Walk-through of a nanobody design run against release factor glutamine methyltransferase

The target is release factor glutamine methyltransferase from Brevibacterium; the sequence used may be a single domain of it.

Target sequence: MPKLDELVARRVAGEPLEQIVGWVDVAGLRLSVRPGVFVPRQRTALLAAHAVAVTRRMLDPQGNGARTTACSNSDADRPVVLEAFSGVGPVASVVASLVPGVEIHVGDAQAEAVRCAVENVERCIQSGDSAHAGESTQAGGSEQANESGTTVSGHVLDCLHGLPHTLRHSVSVIAAVPPYVPETAADFLPHEALDFEPSSALFGGSDGLDLIRRLITESLDWLAPDGLLLIELGRGQVAGAAGFAAEQGLEARSHLGEGDQTVVLELRRRN

Starting nanobody, the binder, with residues numbered sequentially: DVQLQASGGGSVQAGGSLRLSCVASQNISSFNLMGWYRQVPGSQRERVALILYDVPFFAGSVEGRFTISRDNAKNSIYLQMNNLKPEDSAVYYCRAYRGGDYWGQGTQVTVSS

Co-folded model of the target and the binder:
Amino acid sequence: MPKLDELVARRVAGEPLEQIVGWVDVAGLRLSVRPGVFVPRQRTALLAAHAVAVTRRMLDPQGNGARTTACSNSDADRPVVLEAFSGVGPVASVVASLVPGVEIHVGDAQAEAVRCAVENVERCIQSGDSAHAGESTQAGGSEQANESGTTVSGHVLDCLHGLPHTLRHSVSVIAAVPPYVPETAADFLPHEALDFEPSSALFGGSDGLDLIRRLITESLDWLAPDGLLLIELGRGQVAGAAGFAAEQGLEARSHLGEGDQTVVLELRRRN
Amino acid sequence: DVQLQASGGGSVQAGGSLRLSCVASQNISSFNLMGWYRQVPGSQRERVALILYDVPFFAGSVEGRFTISRDNAKNSIYLQMNNLKPEDSAVYYCRAYRGGDYWGQGTQVTVSS
Repeated sequence: MPKLDELVARRVAGEPLEQIVGWVDVAGLRLSVRPGVFVPRQRTALLAAHAVAVTRRMLDPQGNGARTTACSNSDADRPVVLEAFSGVGPVASVVASLVPGVEIHVGDAQAEAVRCAVENVERCIQSGDSAHAGESTQAGGSEQANESGTTVSGHVLDCLHGLPHTLRHSVSVIAAVPPYVPETAADFLPHEALDFEPSSALFGGSDGLDLIRRLITESLDWLAPDGLLLIELGRGQVAGAAGFAAEQGLEARSHLGEGDQTVVLELRRRN
Repeated sequence: DVQLQASGGGSVQAGGSLRLSCVASQNISSFNLMGWYRQVPGSQRERVALILYDVPFFAGSVEGRFTISRDNAKNSIYLQMNNLKPEDSAVYYCRAYRGGDYWGQGTQVTVSS
């Protein structure tokens, strides 16, 4: 009880509740949040849903479930999934919770975010199919595996710069919520975001597309030939991002949030 | 506060089918995660099927046999269970998530060989 007064003082000062209590519920998972780390928004559940869907399809390309290979050796074809701009790793955590046998990577510019994301994903790997997915565990390393064969590795990145060379042209799915708020829209953000979250996690340049364009360009070095890039962005930014992606030889598909300004843009190489 | 009412359980022979229903007391269009879990006495509740937005996911043990659907106009989700096996016997619970979890009271499914 002595700590309650301290927590109330922090909330009165405008600190986001999730940073104060140390967790957020997103997409049915309880994720740890550390002070100063970007708090994932509920709308990112849409990106997580599509990341899971495409990853599962890579594990079962026929989609029929009727064909069985009792002696299958699937480790060589394991999908590689990267959450870039990960924050606390909401997308990677949902993938770890719902898809077995995935090589997961999380990357962020903030080292504390990467540590938090790795911890969150590790808890999801250890929880498996239980209703307690996302609960805290005593996982210790930056890479963790369980009986499903899912692993996680964390990377401190400048966009995608800093990934190990072994991932070049090997990443099956890149999912990201890059900073996409235009700097000209700063006055419309809640004080909690402006005061308590890193500005690098909020703003994506004057039109909100600087980091999205950089991500699209850099992703071409990392995506496998049939790999997919999934980006959360605002509805008003879709035409600009899709147009830029087309210039890079990528085709785009949009997934709309229900009654929302949020879009997930799915990008793949043209055949 | 959201109330969930699960129904449609019962007894069936192996190879049979059942359809479970879960009716919410409020409009379900605002929930981004809904689904079905099951529990055998003495075990933890395990995930059977989820729908996250409009994207369904299934446990490996039921994939290809079960389907999940949502009808927002009826505030309902459904689990169609085909080719049932004795190991599918359990209490089935529906789940909805909106900033926190809501659970139905459960409906018993019993599959005899």

All structures and outcomes here are computed, not measured: each mutation was judged by how a structure prediction model rated the interface with and without it.

Trial 1. L33M + G99D was made on the starting design, the first reference. Predicted binding was improved, and the pair became the new reference. Position 33 is in CDR1, the first binding loop, and both Leu33 and Met33 only grazed the target's Ala27 and Gly28. In CDR3, the third loop, Gly99 had lightly touched the target's Asp25, and Asp99 made no lasting contact. The binder's Arg95 gained a hydrogen bond to the backbone of the target's Ala131. How the mutations might have caused that is not evident from the contacts.

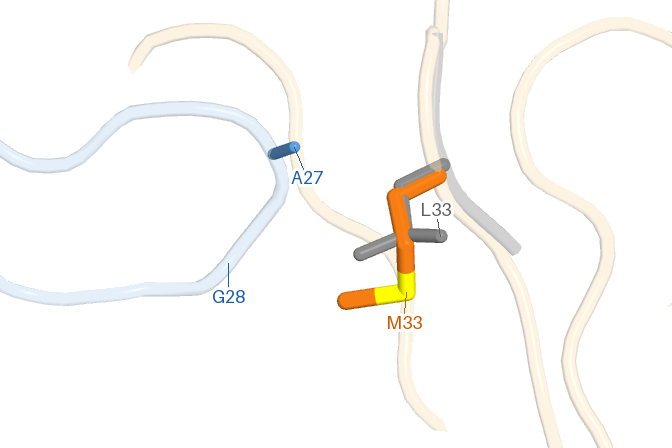
L33M in the binder, with the old side chain in gray, the new one in orange and the target's Ala27 and Gly28 in blue. Throughout, dashed lines are the polar contacts of just the one model drawn; only those that persist from model to model count as bonds in the text.

Trial 2. S30T + Y97D paired a CDR1 position with one in CDR3. Predicted binding was unchanged, so the reference stayed. Residue 30 had no steady contact before or after. Tyr97 had packed against the target's Asp25 and hydrogen-bonded to its backbone; Asp97 instead hydrogen-bonded to the backbone of Gly28. One polar contact replaced another, which may be why the balance held despite the lost aromatic ring.

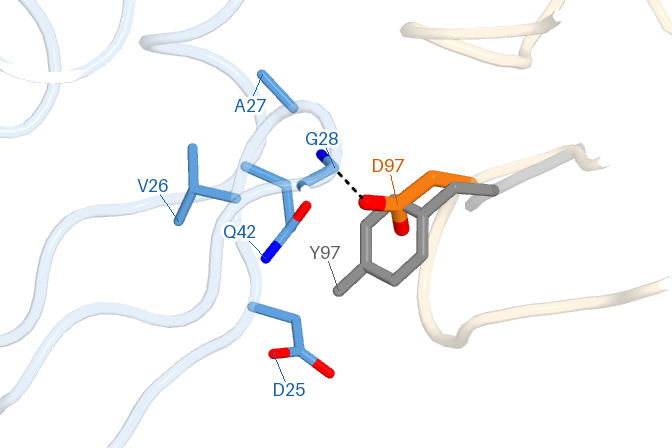
Y97D in the binder, near the target's Asp25, Val26, Ala27, Gly28 and Gln42.

Trial 3. L50I + D101Y came out behind the reference in the prediction and was not kept. Position 50, in CDR2, the second loop, rested on the target's Leu98 as either leucine or isoleucine. In CDR3, Asp101 had brushed His132, whereas Tyr101 packed on Asp25 and Gly28 and hydrogen-bonded to the backbone of Gly28 and Leu29. The new side chain made more contacts, yet the prediction fell; the contacts do not explain why.

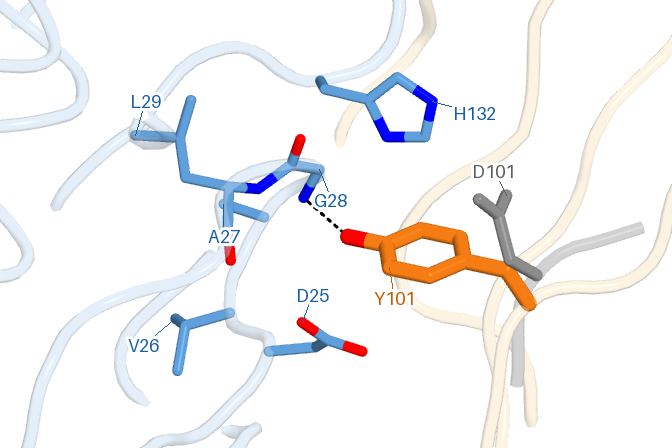
D101Y in the binder, near the target's Asp25, Val26, Ala27, Gly28, Leu29 and His132.

Trial 4. L50W + R95Y brought a large drop in predicted binding, and the reference was retained. Leu50 had been packing on Leu98, while Arg95 in CDR3 had hydrogen-bonded to the backbone of Gly28 and Ala131. The model could not place the altered residues with confidence, so their new contacts cannot be read. Tyrosine lacks arginine's charge and tryptophan is much bulkier than leucine; either change may have hurt.

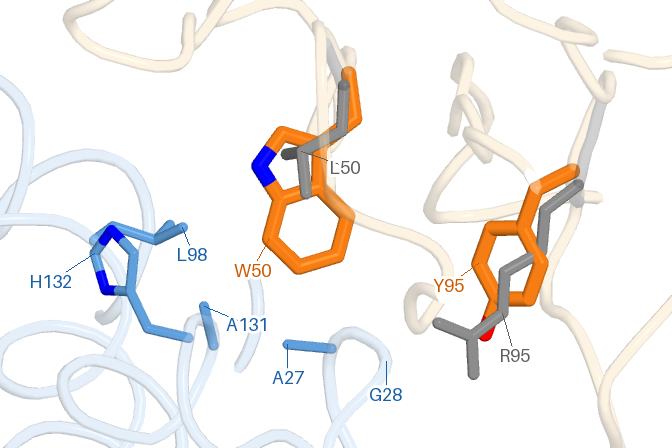
R95Y and L50W in the binder, near the target's Ala27, Gly28, Leu98, Ala131 and His132.

Trial 5. L52M + D101Y fell far behind in the prediction, leaving the reference as it was. Leu52, in CDR2, had packed against the target's Ala27 and Ala49, and Asp101 had only grazed His132. Neither new residue was positioned reliably. D101Y had also been present in the milder loss of trial 3, which hints that L52M added to the damage, though no trial tested it alone.

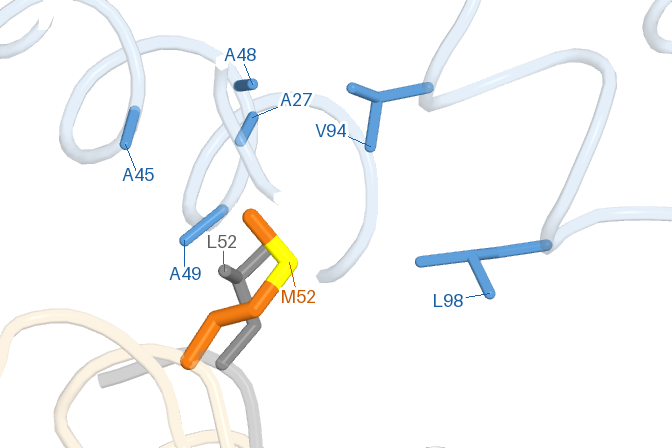
L52M in the binder, near the target's Ala27, Ala45, Ala48, Ala49, Val94 and Leu98.

Trial 6. S30K + R95V also gave much weaker predicted binding and was dropped. Ser30 had no steady partner on the target, but Arg95 held the backbone of Gly28 and Ala131 by hydrogen bonds. Valine's side chain cannot form hydrogen bonds, so losing those links is a plausible cause. The added lysine cannot be ruled out, since the new arrangement was not modelled confidently.

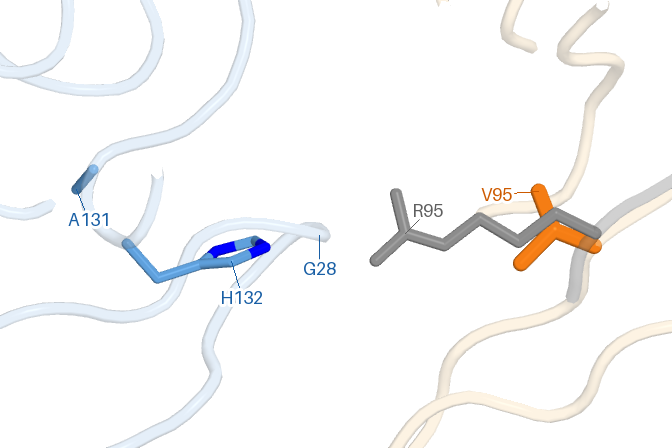
R95V in the binder, near the target's Gly28, Ala131 and His132.

Trial 7. M34V + F57V greatly improved predicted binding and became the new reference. Position 34, in CDR1, had no steady target contact with either residue. In CDR2, Val57 kept the packing of Phe57 on the target's Arg56 and Leu98 with a smaller side chain, and the binder's Tyr97 gained packing on Ala27. The smaller residue may have eased a crowded spot, but the two mutations were not separated.

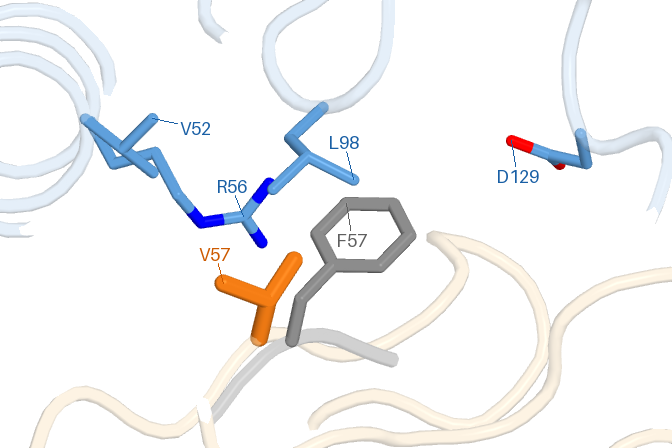
F57V in the binder, near the target's Val52, Arg56, Leu98 and Asp129.

Trial 8. V55I + Y97R came out far behind in the prediction, and the reference stood. Val55, in CDR2, had packed on the target's Ala49 and Ala53. Tyr97 had covered Asp25, Ala27 and Gly28 and hydrogen-bonded to the backbone of Asp25. An arginine near an aspartate might look attractive on charge alone, but no trustworthy placement emerged, and the contacts cannot say which mutation did the harm.

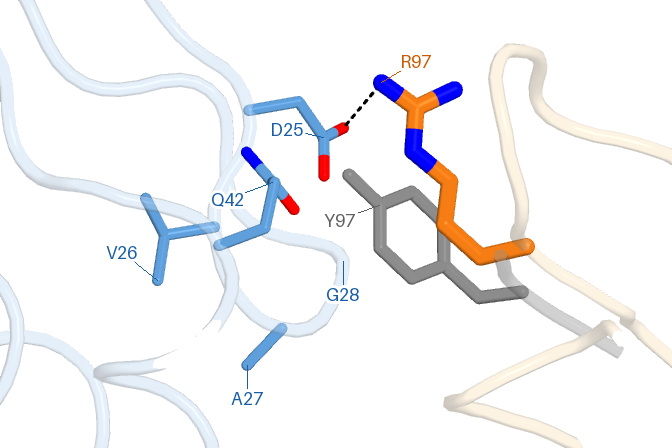
Y97R in the binder, near the target's Asp25, Val26, Ala27, Gly28 and Gln42.

Trial 9. With Y53L + V57H, both in CDR2, predicted binding was sharply reduced; the reference did not change. Tyr53 had packed on the target's Ala45, Leu46 and Ala49, and Val57 on Arg56 and Leu98. The model gave no dependable position for either replacement. Leucine is nonpolar but lacks tyrosine's aromatic ring, which may matter on this surface, though histidine at 57 could equally be to blame here.

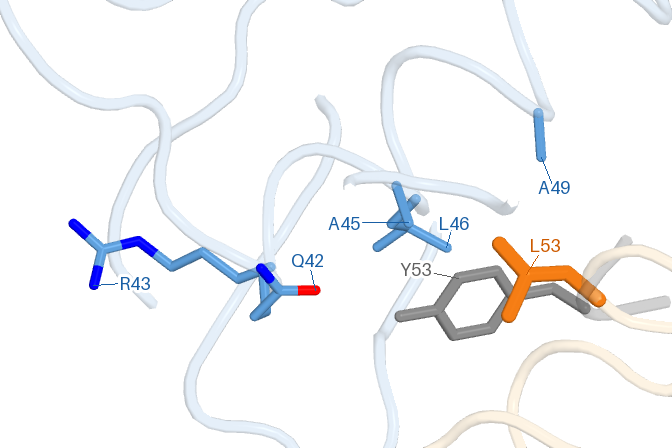
Y53L in the binder, near the target's Gln42, Arg43, Ala45, Leu46 and Ala49.

Trial 10. L52I + Y97S was another large loss in the prediction and was set aside. Leu52 had sat against Ala27 and Ala49, and Tyr97 against Asp25, Ala27 and Gly28. Serine is too small to replace much of tyrosine's packing, a likely part of the problem. Whether isoleucine also contributed is unknown, as the new contacts were not resolved.

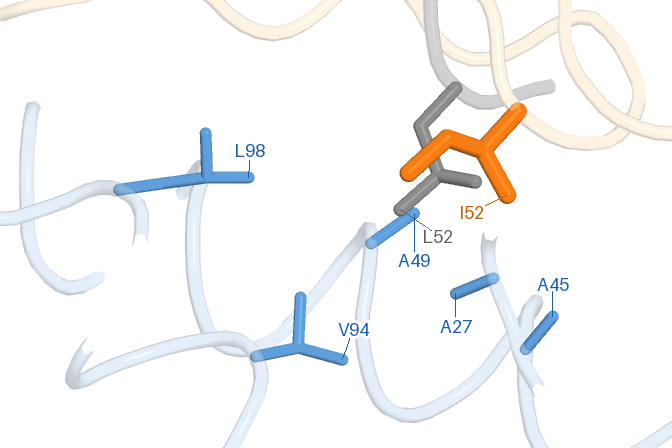
L52I in the binder, near the target's Ala27, Ala45, Ala49, Val94 and Leu98.

Trial 11. Y53R + F58Y left predicted binding far below the reference, which was kept. Tyr53 had packed on Ala45, Leu46 and Ala49, while Phe58, also in CDR2, had merely touched Arg56. Placing a charged arginine against that largely nonpolar patch is a reasonable suspect, but the modelled placement was too uncertain to confirm it.

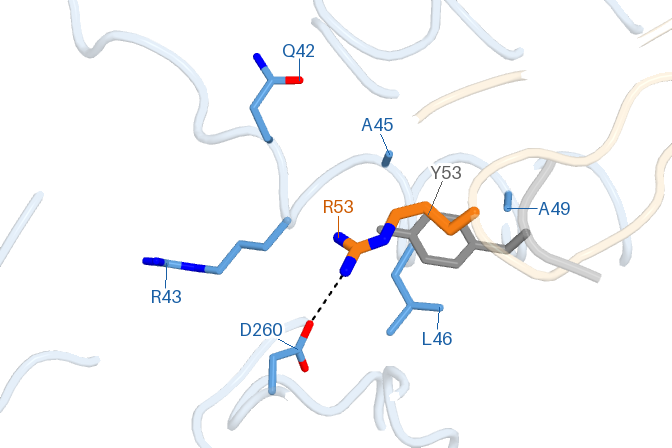
Y53R in the binder, near the target's Gln42, Arg43, Ala45, Leu46, Ala49 and Asp260.

Trial 12. P56I + Y97H came out ahead in the prediction and was carried forward as the new reference. Residue 56, in CDR2, had no steady contact before or after. His97 gave up the hydrogen bond to the backbone of Asp25 but still packed on Asp25, Ala27 and Gly28. Arg95 gained packing on Gly28, while the binder's Glu63 lost its salt bridge with the target's Arg56. Histidine, smaller than tyrosine but still aromatic, may suit this spot; the pair was not split.

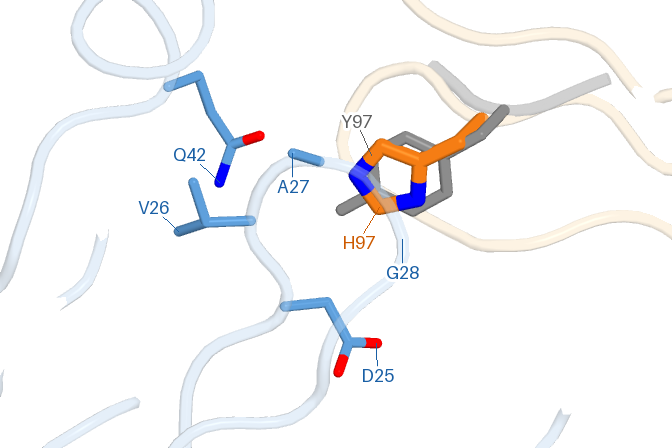
Y97H in the binder, near the target's Asp25, Val26, Ala27, Gly28 and Gln42.

Trial 13. L52F + V57S was predicted to bind far more weakly, so the reference remained. Phe52 spread over Ala27, Ala45, Ala48 and Ala49, more than Leu52 had reached. Ser57, by contrast, barely met Arg56 and Leu98, where Val57 had packed. Elsewhere, Met33 gained packing on Ala27 and His97 a hydrogen bond to Asp25, but Arg95 lost its packing on Gly28. The small, polar serine may have cost the nonpolar contact, yet phenylalanine's bulk is also a candidate.

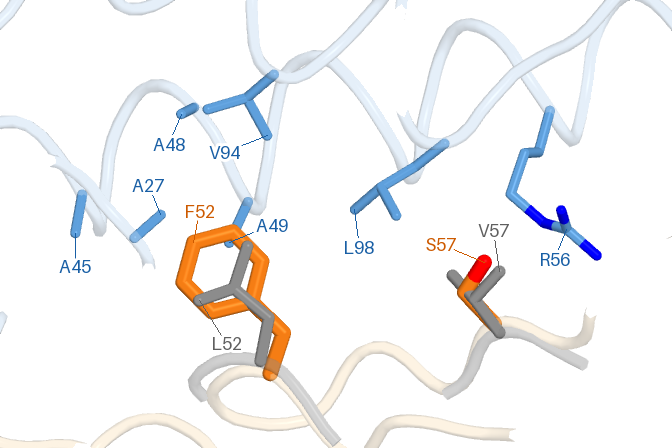
L52F and V57S in the binder, near the target's Ala27, Ala45, Ala48, Ala49, Arg56, Val94 and Leu98.

Trial 14. V57H + D101S improved predicted binding and became the new reference. His57 hydrogen-bonded to the target's Arg56 and Asp129 while still packing on Leu98. Residue 101 had no steady contact before or after. Ile56 gained a backbone hydrogen bond to Arg56, and His97 a hydrogen bond to Gln42, though His97 no longer packed on Gly28. A ring that is both polar and aromatic fits these mixed neighbors, so His57 is the likelier source of the gain, but D101S was never tested apart from it.

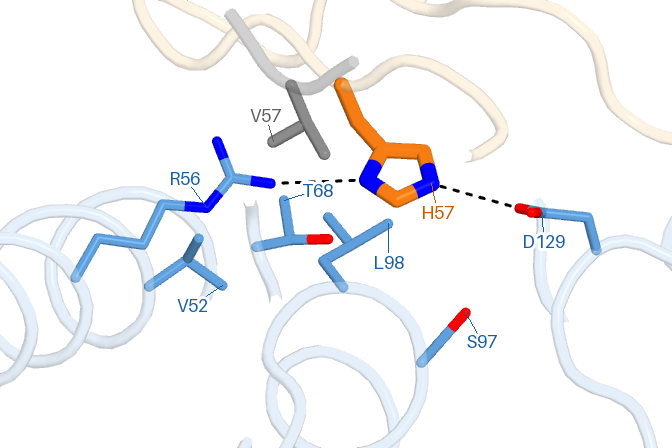
V57H in the binder, near the target's Val52, Arg56, Thr68, Ser97, Leu98 and Asp129.

Trial 15. L50M + V55I, both in CDR2, made no real difference to predicted binding, and the reference stayed. Met50 touched Leu98 and Ala27 only lightly, where Leu50 had packed on Leu98. Ile55 kept the contacts with Ala49 and Val52 and added Ala53. The slightly larger nonpolar side chain at 55 may have offset the looser contact at 50.

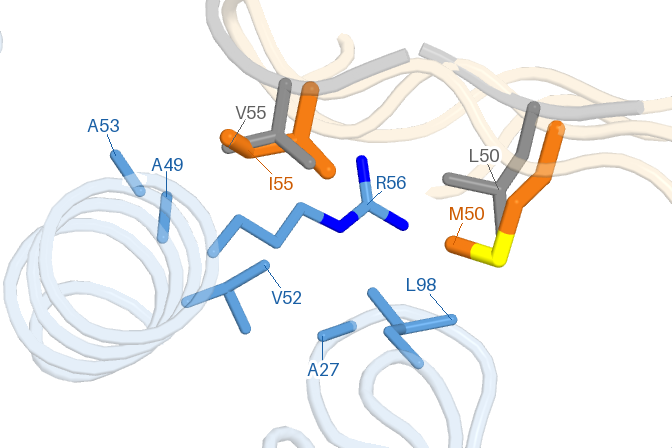
V55I and L50M in the binder, near the target's Ala27, Ala49, Val52, Ala53, Arg56 and Leu98.

Trial 16. Y53A + V55P was far worse in the prediction and went no further. Tyr53 had packed on Ala45, Leu46 and Ala49, and Val55 on Ala49 and Val52. Alanine removes nearly all of the tyrosine side chain, which probably cost packing, while proline may have disturbed the loop's backbone. With no confident placement, the two effects cannot be told apart.

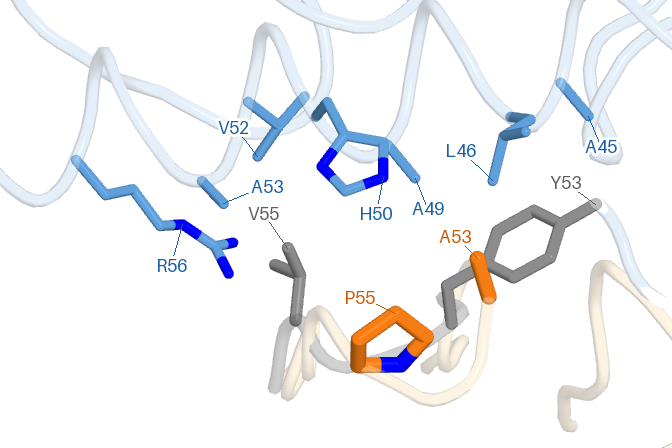
Y53A and V55P in the binder, near the target's Ala45, Leu46, Ala49, His50, Val52, Ala53 and Arg56.

Trial 17. H97F + D99S, both in CDR3, left predicted binding about level with the reference, which was not replaced. Phe97 packed on Asp25, Val26, Ala27 and Gly28 but lost histidine's hydrogen bond to Gln42. Ser99 packed on Gln42, which Asp99 had only brushed. Wider aromatic packing seems to have traded evenly against the lost polar contact.

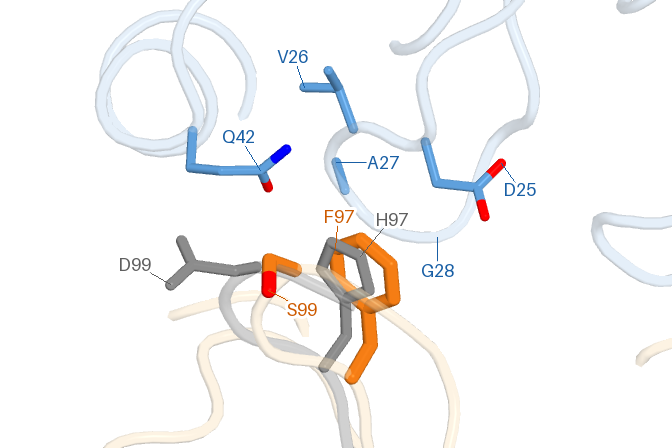
H97F and D99S in the binder, near the target's Asp25, Val26, Ala27, Gly28 and Gln42.

The overall best was the reference set in trial 14, predicted to be far better than the starting design. It carries L33M, M34V, P56I, F57H, Y97H, G99D and D101S.

Final design: DVQLQASGGGSVQAGGSLRLSCVASQNISSFNMVGWYRQVPGSQRERVALILYDVIHFAGSVEGRFTISRDNAKNSIYLQMNNLKPEDSAVYYCRAHRDGSYWGQGTQVTVSS

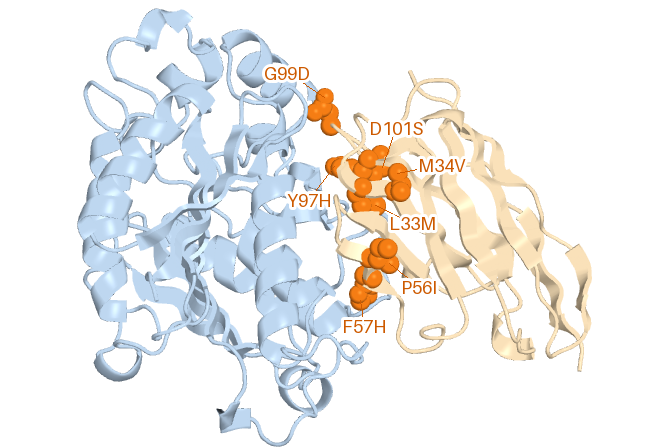
The whole final complex, with the target in pale blue, the binder in pale orange and the side chains that differ from the start as orange spheres.

What this target wants from a binder, as far as the predictions go, is a nonpolar CDR2 surface flanked by well-placed polar groups. Leu52, Tyr53 and Val55 cover a patch formed by the target's Ala27, Ala45, Leu46, Ala49 and Val52. The predictions favor keeping Tyr53: leucine, arginine and alanine each appeared in a heavily losing pair. Leu52 looks similarly sensitive, since methionine, isoleucine and phenylalanine all did too. None of these was tested alone. At 55, a branched nonpolar residue is favored; isoleucine was tolerated in trial 15, while its earlier loss came alongside Y97R.

Position 50 suits a medium-sized nonpolar residue facing Leu98. Methionine was tolerated, tryptophan is best avoided, and isoleucine is unsettled because it lost alongside D101Y. At 57, the predictions favor histidine, which can meet Arg56, Asp129 and Leu98 together. Valine was the better partner to M34V than the original phenylalanine, and serine looks poor. Histidine's one failure came with Y53L, in an earlier reference.

In CDR3, Arg95 reaches the backbone of Gly28, and both replacements, tyrosine and valine, fell in large losses, so a long, charged side chain that can hydrogen-bond is favored. Position 97 accepts an aromatic residue beside Asp25, with histidine in the best design and phenylalanine about level; aspartate was also tolerated, but arginine and serine are risky. Tyrosine at 101 is better avoided, as both pairs containing it lost.

The framework residue Arg47 was never varied, but its modelled salt bridge with the target's Asp129 and its hydrogen bonds to Ser97 make it sensible to keep. Position 30 lies at the edge: threonine was harmless in its pair, while lysine appeared in a large loss that R95V may explain.